Nanobody variants against a Bacteroides HNH protein

The surface covered by this nanobody was a patch of helices and loops at the edge of a strand, where glutamines and charged side chains lay among proline, leucine and isoleucine. It belonged to an HNH endonuclease signature motif containing protein from Bacteroides, and the sequence used may be just one domain of that protein.

The target sequence was: MPFINKLPKKARKYTNDEKRKARQKIYNSSKWKQLRIAKLQQQPLCEECLKSDKITSAEHVHHSKSFMRANSEIELLDLAYNYSNLMSLCAECHNRLHREMKQKK

The starting nanobody was: EVQLLESGGGLVQPGGSLRLSCAASGFTFSSYYMSWVRQAPGKGPEWVSGIQAYSGNTFYARSVKGRFTISRDNSKNTLYLQMNSLRAEDTAVYYCARFGAGPYSSTLEELYDYRGQGTLVTVSS

Co-folded model of the target and the binder:
Amino acid sequence: MPFINKLPKKARKYTNDEKRKARQKIYNSSKWKQLRIAKLQQQPLCEECLKSDKITSAEHVHHSKSFMRANSEIELLDLAYNYSNLMSLCAECHNRLHREMKQKK
Amino acid sequence: EVQLLESGGGLVQPGGSLRLSCAASGFTFSSYYMSWVRQAPGKGPEWVSGIQAYSGNTFYARSVKGRFTISRDNSKNTLYLQMNSLRAEDTAVYYCARFGAGPYSSTLEELYDYRGQGTLVTVSS
Repeated sequence: MPFINKLPKKARKYTNDEKRKARQKIYNSSKWKQLRIAKLQQQPLCEECLKSDKITSAEHVHHSKSFMRANSEIELLDLAYNYSNLMSLCAECHNRLHREMKQKK
Repeated sequence: EVQLLESGGGLVQPGGSLRLSCAASGFTFSSYYMSWVRQAPGKGPEWVSGIQAYSGNTFYARSVKGRFTISRDNSKNTLYLQMNSLRAEDTAVYYCARFGAGPYSSTLEELYDYRGQGTLVTVSS
């Protein structure tokens, strides 16, 4: 029988230090910087403010699903660089969402 | 050179319908958030509707939600606004606008980097 090496690589658990380094690598990458610019061109308005019929420019690109919860490098990169996982936000909404996430530990 | 050319305005009775078109050229139309902005006589500009690039998600001001439908045809580089159940307060010059990823701003005039000449919509008995 021919051997086919199509098995997925085993997911590796990240330490807290490895998670921090992985996040920094993503946000410092040229791929992320280009994706962020493209997302803001495609949606330059804060998506949270639009729900309330307010027109506010976006300053931040937020990951709707955290890529730090990924179980593999393939999943990590897909969550980090997938346009459909990105949300444009103004500073106020970005800061509010972060405060709410910290309060829900 | 970026150009936006609106058409389809006119005189219509209350309750009537119009369809506005905006022909775009000089940029990659499919990659930009596009909006309709209107300005009534003696008033400041008002954002009416917007449509996101790629996803095609649509957004509406509360005053037009349920009556107006924004759409785009990327193969024709054209933005549309279907306006139904028109009211006297919809009377305005309607502009097609390209919104850009510019510096932080909360003023409408600073959110778009290009607009057309406008097309007049008059809703009167």

However believable they seem, the structures and binding effects here were all computed, not measured. Residues are numbered sequentially along each chain, without an antibody numbering scheme.

At the start, the binder's CDR1 and CDR2 loops lay along target residues Q41 to L45, its framework met target L50, D53 and I55, and its CDR3 reached as far as target S57 and E59. Every change was made in the binder, and each design was built on the running best and compared with it.

The first design carried A53H, in CDR2, and the change was expected to hurt. The alanine had rested against target Q42, with a hydrogen bond joining their backbones. With histidine, the binder could not be placed reliably, perhaps because a ring was too bulky where the chains ran so close.

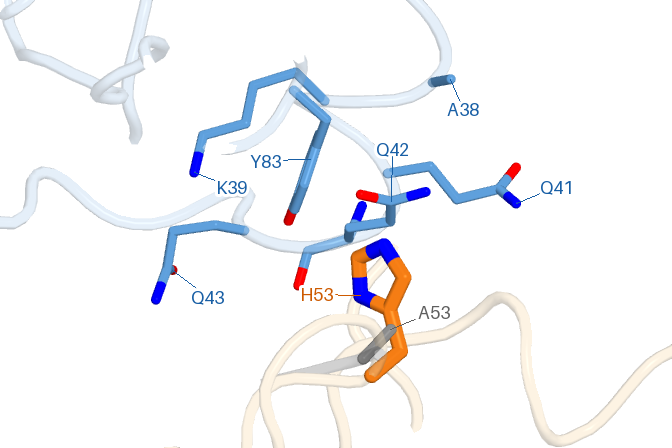
A53H is laid onto the earlier design's pose near target K39, Q42 and Y83, with the old side chain gray, the new one orange and target residues blue. Dashes in these pictures mark polar contacts in a single prediction; some don't hold up in repeat predictions, and the text doesn't count them.

The combination of A53L, F59Y and Y104F was also expected to hurt. The original residues had touched target Q42, L50 and E59, respectively, and the variant had no dependable pose. Crowding at position 53 was again plausible, but could not be separated from the other changes.

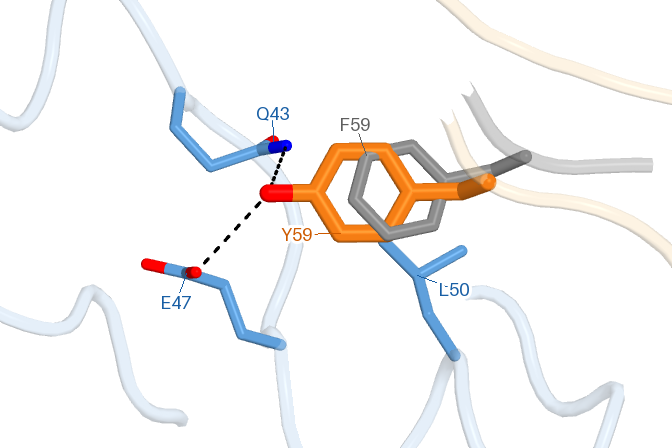
F59Y is shown with target Q43, E47 and L50.

Next came Q52E with Y104K, a pair expected to help greatly. Binder Q52 had touched and hydrogen-bonded to target Q43. The glutamate lay against target Q42 and Q43, formed a salt bridge with K39 and hydrogen-bonded to Y83, though it also approached the like charge of E47. In CDR3, the lysine kept the tyrosine's contact with target E59 and added a salt bridge to it.

Matching the target's charges probably outweighed the loss of hydrogen bonds from binder S31 and Y32 to target Q41, although neither change could be credited alone. This design became the running best, carrying both forward.

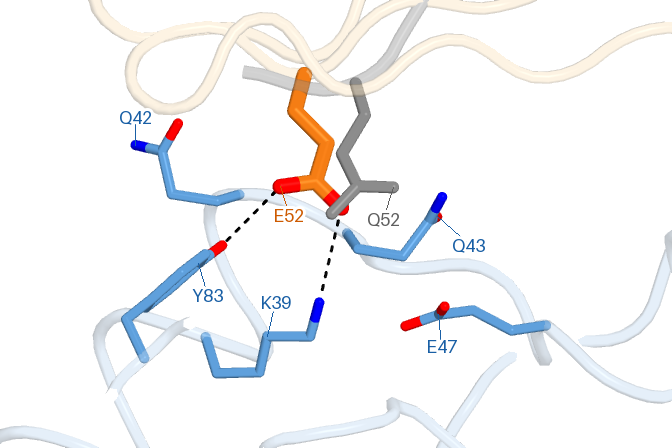
Q52E is shown among target K39, Q42, Q43, E47 and Y83.

Together, A53E, S105T and L111Q were expected to hurt badly. Binder A53 and S105 had made backbone hydrogen bonds with target Q42 and S57, while binder L111 had nestled against target L45, I55 and S57. No trustworthy complex emerged, so a polar amide on that greasy patch and a larger, charged residue at 53 were only possible causes.

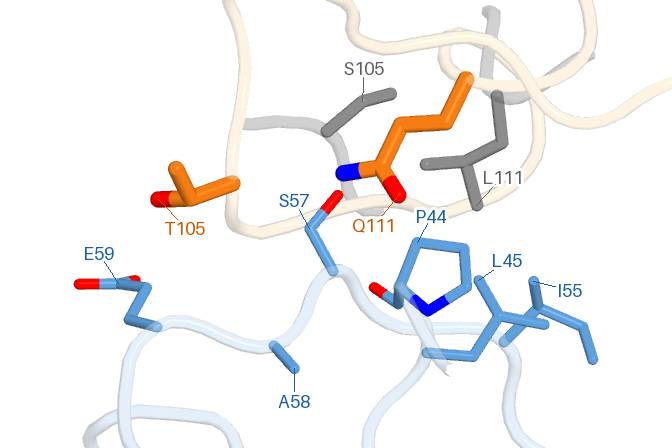
L111Q and S105T are overlaid on the earlier pose near target L45, I55, S57 and E59.

Another design combined Y33N, S106W and L111E, and these were expected to hurt severely. The CDR1 tyrosine had spanned target Q42 through L45, whereas binder S106 had only grazed target I55. The variant's position was uncertain. Removing the ring and putting a charge in place of binder L111 may both have cost hydrophobic packing.

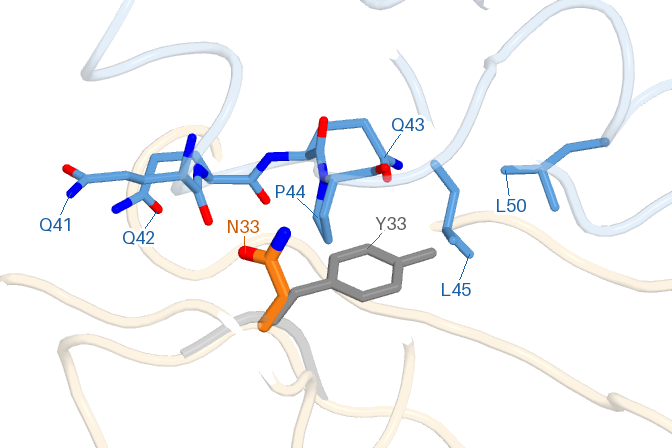
Y33N is superimposed on the earlier pose beside target Q42, Q43, P44 and L45.

On its own, P103L in CDR3 was expected to make little difference. The proline had skimmed target S57, and the leucine made a backbone hydrogen bond to it. Meanwhile, binder S105 lost a hydrogen bond to that serine and binder L111 left target L45. The trade appeared even, and the change was not kept.

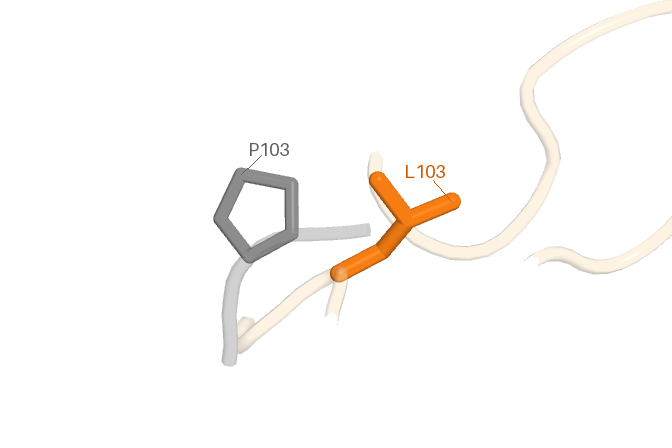
P103L is shown with no target residue near enough to be drawn.

Pairing F59L with S106D was expected to hurt. Leucine touched target E47 and L50 just as phenylalanine had, and the aspartate only brushed target I55 and T56. These contacts did not explain the setback.

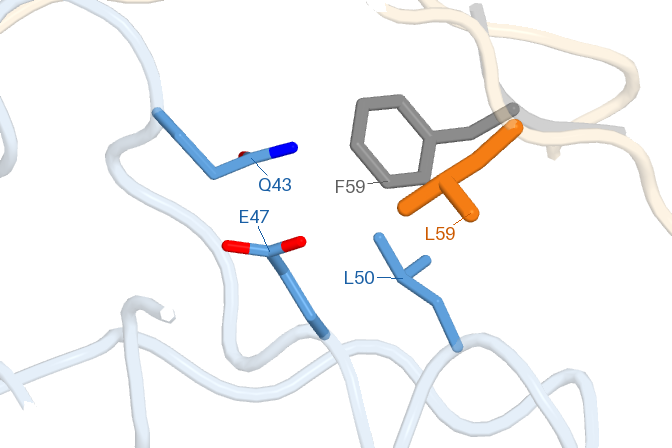
F59L appears beside target Q43, E47 and L50.

The neighbouring changes E52Q and A53S were expected to hurt a great deal. Glutamine still lay against target Q43 but lost the salt bridge to K39 and the hydrogen bond to Y83, and the serine lacked alanine's backbone bond to target Q42. This suggested that the charge at 52 mattered, though the serine may have shared the blame.

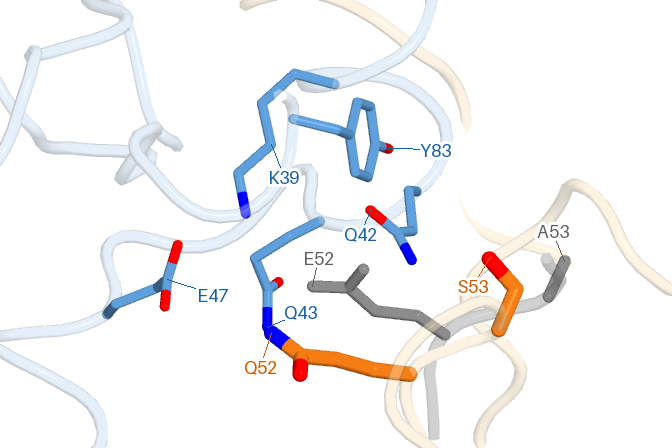
E52Q and A53S are shown with target K39, Q42, Q43 and Y83.

Y33Q, made alone, was expected to hurt sharply. Where tyrosine had covered target Q42, Q43, P44 and L45, glutamine packed only against P44, and contacts shifted elsewhere in CDR2 and CDR3. A narrow, flexible amide seemed a poor substitute for a broad ring lying across this stretch.

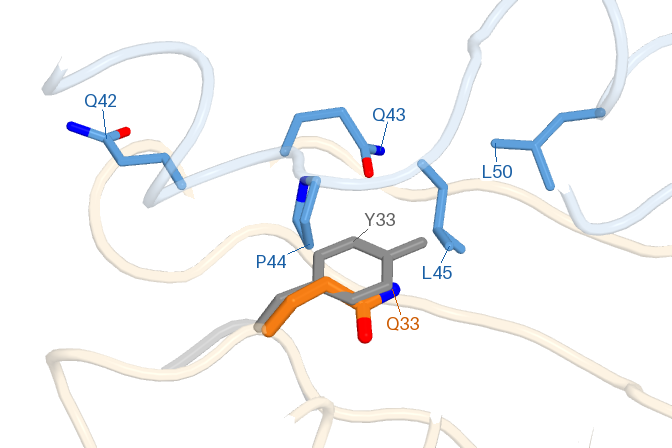
Y33Q is shown against target Q42, Q43, P44 and L45.

The single change E52Y was expected to hurt greatly. Glutamate had linked target K39 and Y83, while the tyrosine variant yielded no reliable pose. Tyrosine could not supply the salt bridge, and its size may have added to the difficulty.

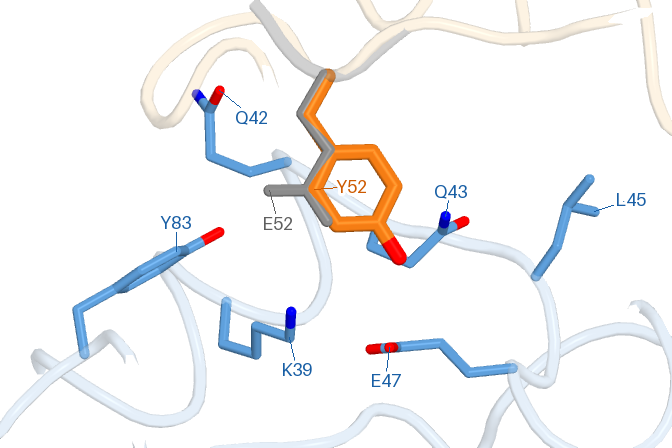
E52Y is laid onto the earlier pose among target K39, Q43, E47 and Y83.

Then came F59Y, G100S and P103V, which together were expected to help. The tyrosine kept phenylalanine's contacts with target E47 and L50 and also reached Q43. Serine, like glycine, scarcely met target P44. Valine gained a backbone hydrogen bond to target S57, while binder S105 and L111 gave up some contacts.

The tyrosine's longer reach may have contributed, as may a change in the shape of CDR3, but nothing isolated either effect. All three changes passed into the new running best.

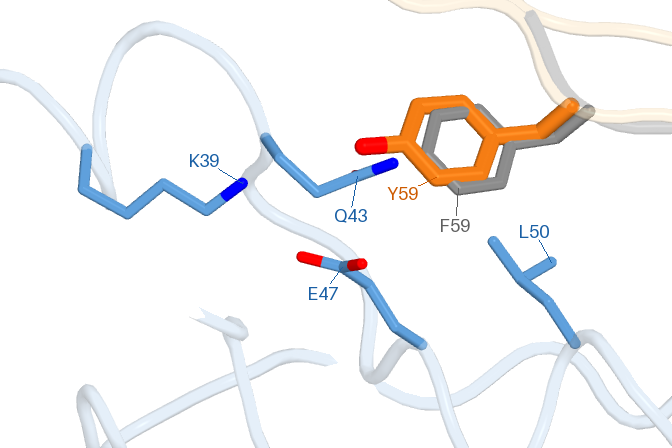
F59Y is shown with target K39, Q43, E47 and L50.

F99V, in CDR3, was expected neither to help nor to hurt. Phenylalanine had leaned on target L45; valine touched both P44 and L45, and binder L111 gained contact with target L45, T56 and S57. A ring was apparently not essential here, but without a clear gain the running best kept F99.

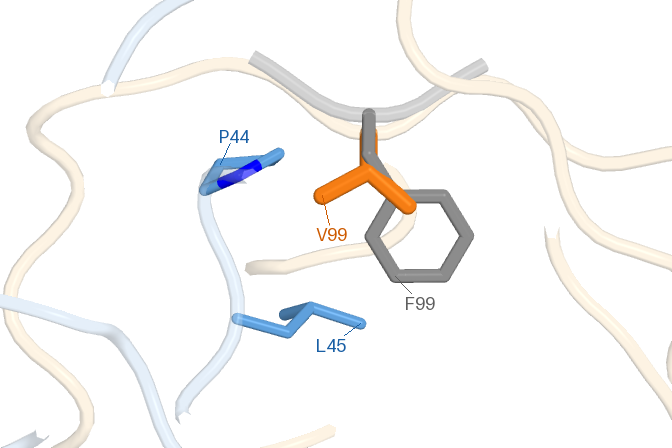
F99V appears next to target P44 and L45.

At the same position, F99M was expected to hurt. Methionine lost the packing on target L45 and only grazed P44, although binder S105 and L111 recovered contacts. Its flexible chain may have filled the space less firmly than the more rigid phenylalanine or valine.

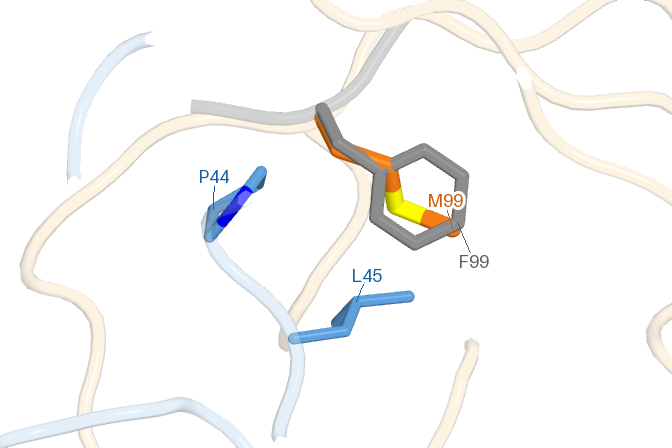
F99M appears next to target P44 and L45.

Back in CDR2, E52L was expected to hurt badly. Leucine, though close to glutamate in size, could offer neither the salt bridge to target K39 nor the hydrogen bond to Y83, and no convincing pose was found. Alongside the glutamine and tyrosine variants, this pointed to a need for the carboxylate itself.

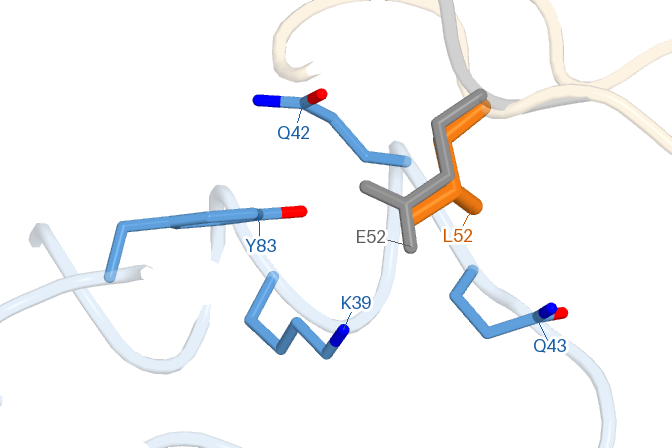
E52L is overlaid on the earlier pose near target K39, Q42, Q43 and Y83.

Within CDR3, A101T and L108T were jointly expected to hurt. Threonine at 101 pressed on target P44, which alanine had only brushed, but threonine at 108 lost most of leucine's contact with target I55. Binder Y33 also lost a hydrogen bond it had been making to target Q43. The losses presumably outweighed the gain.

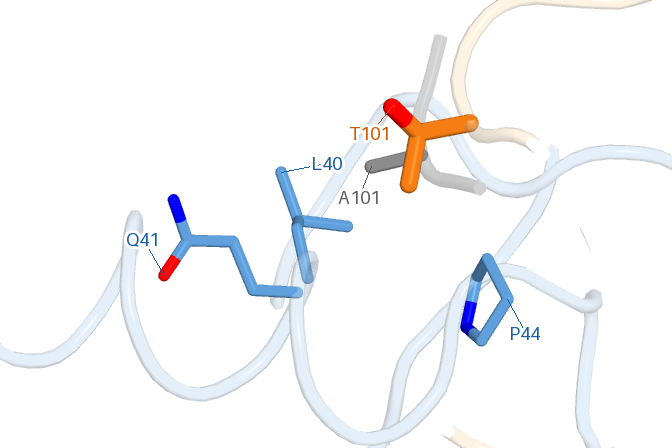
A101T is shown with target L40, Q41 and P44.

Making S55M, F99M and L108V at once was expected to hurt severely. The contacts gave no reason, since position 55 still met target Q42 and Y83, 99 met target L45, and 108 met target I55. F99M alone had cost less, which suggested that at least one of its companions added to the damage.

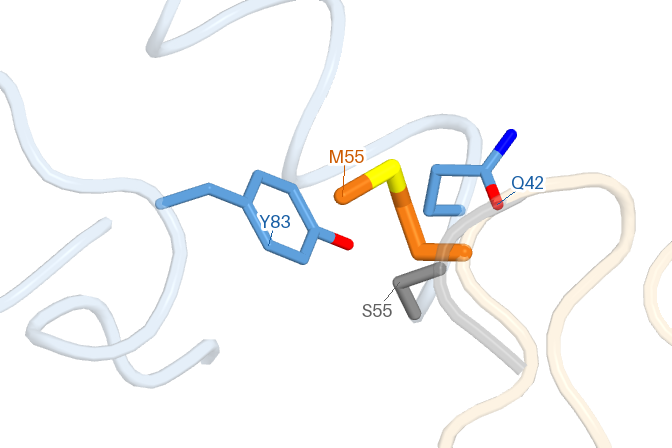
S55M is shown beside target Q42 and Y83.

F99H with V103L was expected to hurt. Histidine made only glancing contact with target P44 and L45, and the hydrogen bond from binder Y33 to target Q43 disappeared. Leucine preserved valine's backbone bond to target S57. The more polar ring at 99 was therefore the likelier cause, though it was not tried alone.

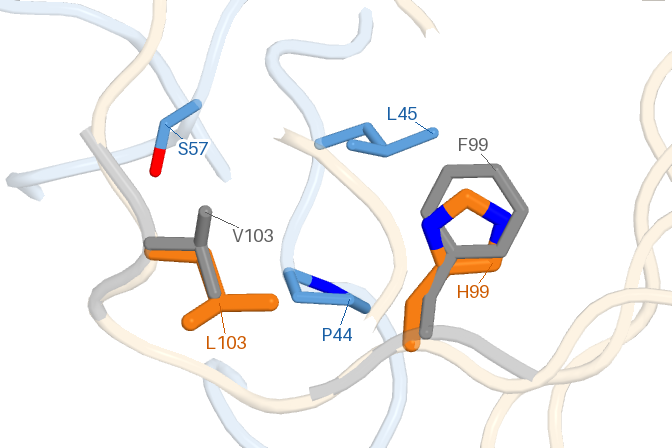
F99H and V103L are shown with target P44, L45 and S57.

In CDR2, the lone change Y59K was expected to help. Lysine gave up tyrosine's contact with target Q43 but still lay along E47 and L50, and it formed a salt bridge with E47. Its hydrocarbon stem and charged tip seemed well suited to a leucine beside a glutamate. Farther away, binder S105 regained backbone hydrogen bonding with target S57, and binder S106 met target T56. This design became the running best.

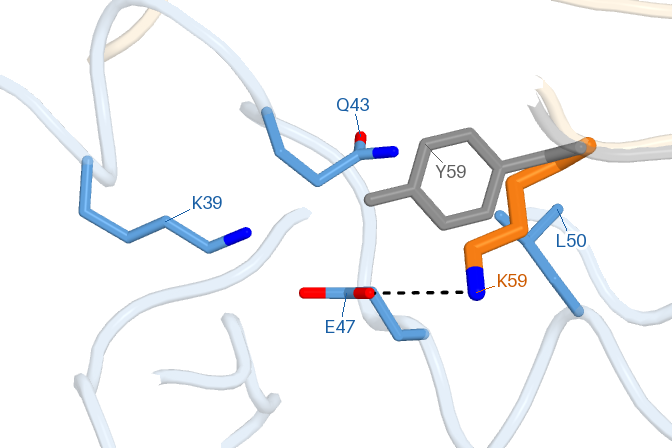
Y59K is shown among target K39, Q43, E47 and L50.

V103S, in CDR3, was expected to hurt. Serine retained valine's backbone bond to target S57, but binder K104 stopped packing against target E59 and binder S105 lost its bonds to target S57. Compared with proline, leucine or valine, the small polar serine may have held the loop less steadily.

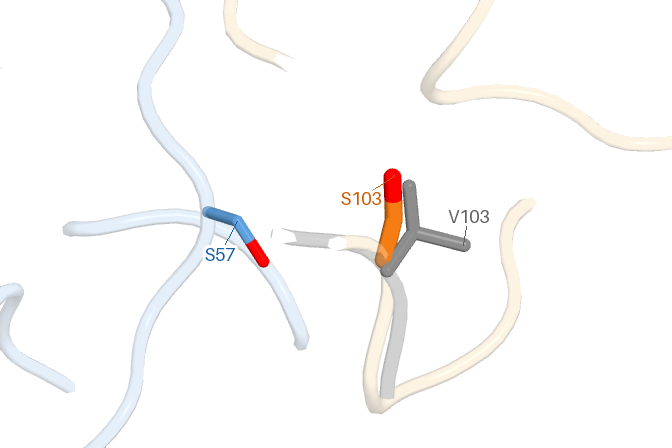
V103S is shown beside target S57.

The best design overall was thus the one produced by Y59K. Relative to the start it carried Q52E, F59K, G100S, P103V and Y104K, a set expected to help binding greatly, and its interface was predicted with confidence.

Its sequence was: EVQLLESGGGLVQPGGSLRLSCAASGFTFSSYYMSWVRQAPGKGPEWVSGIEAYSGNTKYARSVKGRFTISRDNSKNTLYLQMNSLRAEDTAVYYCARFSAGVKSSTLEELYDYRGQGTLVTVSS

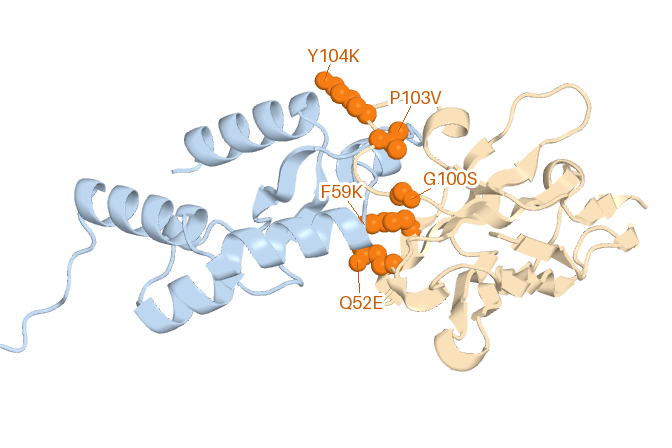
The whole final complex is shown with the target pale blue, the binder pale orange and the side chains that differ from the start as orange spheres.

For this target, the predictions favored a packed core bordered by complementary charges. The clearest preferences were for a broad ring, tyrosine, at binder position 33, lying across target Q42 to L45, and for glutamate at 52, facing target K39 and Y83. Lysine was favored at 59, against target E47 and L50. Lysine at 104 sat beside target E59, but its benefit was never isolated, and its salt bridge was absent from the final model.

Along CDR3, the predictions favored phenylalanine or valine at 99 against target L45, and a nonpolar residue at 103, in a loop whose backbone bonded to target S57. Keeping the leucines at 108 and 111 near target I55 also appeared preferable, though that evidence came only from combined changes. The choices to avoid were neutral residues at 52, bulk at 53, an amide in place of the ring at 33, methionine at 99, serine at 103 and, more tentatively, polar side chains over the target's L45 and I55.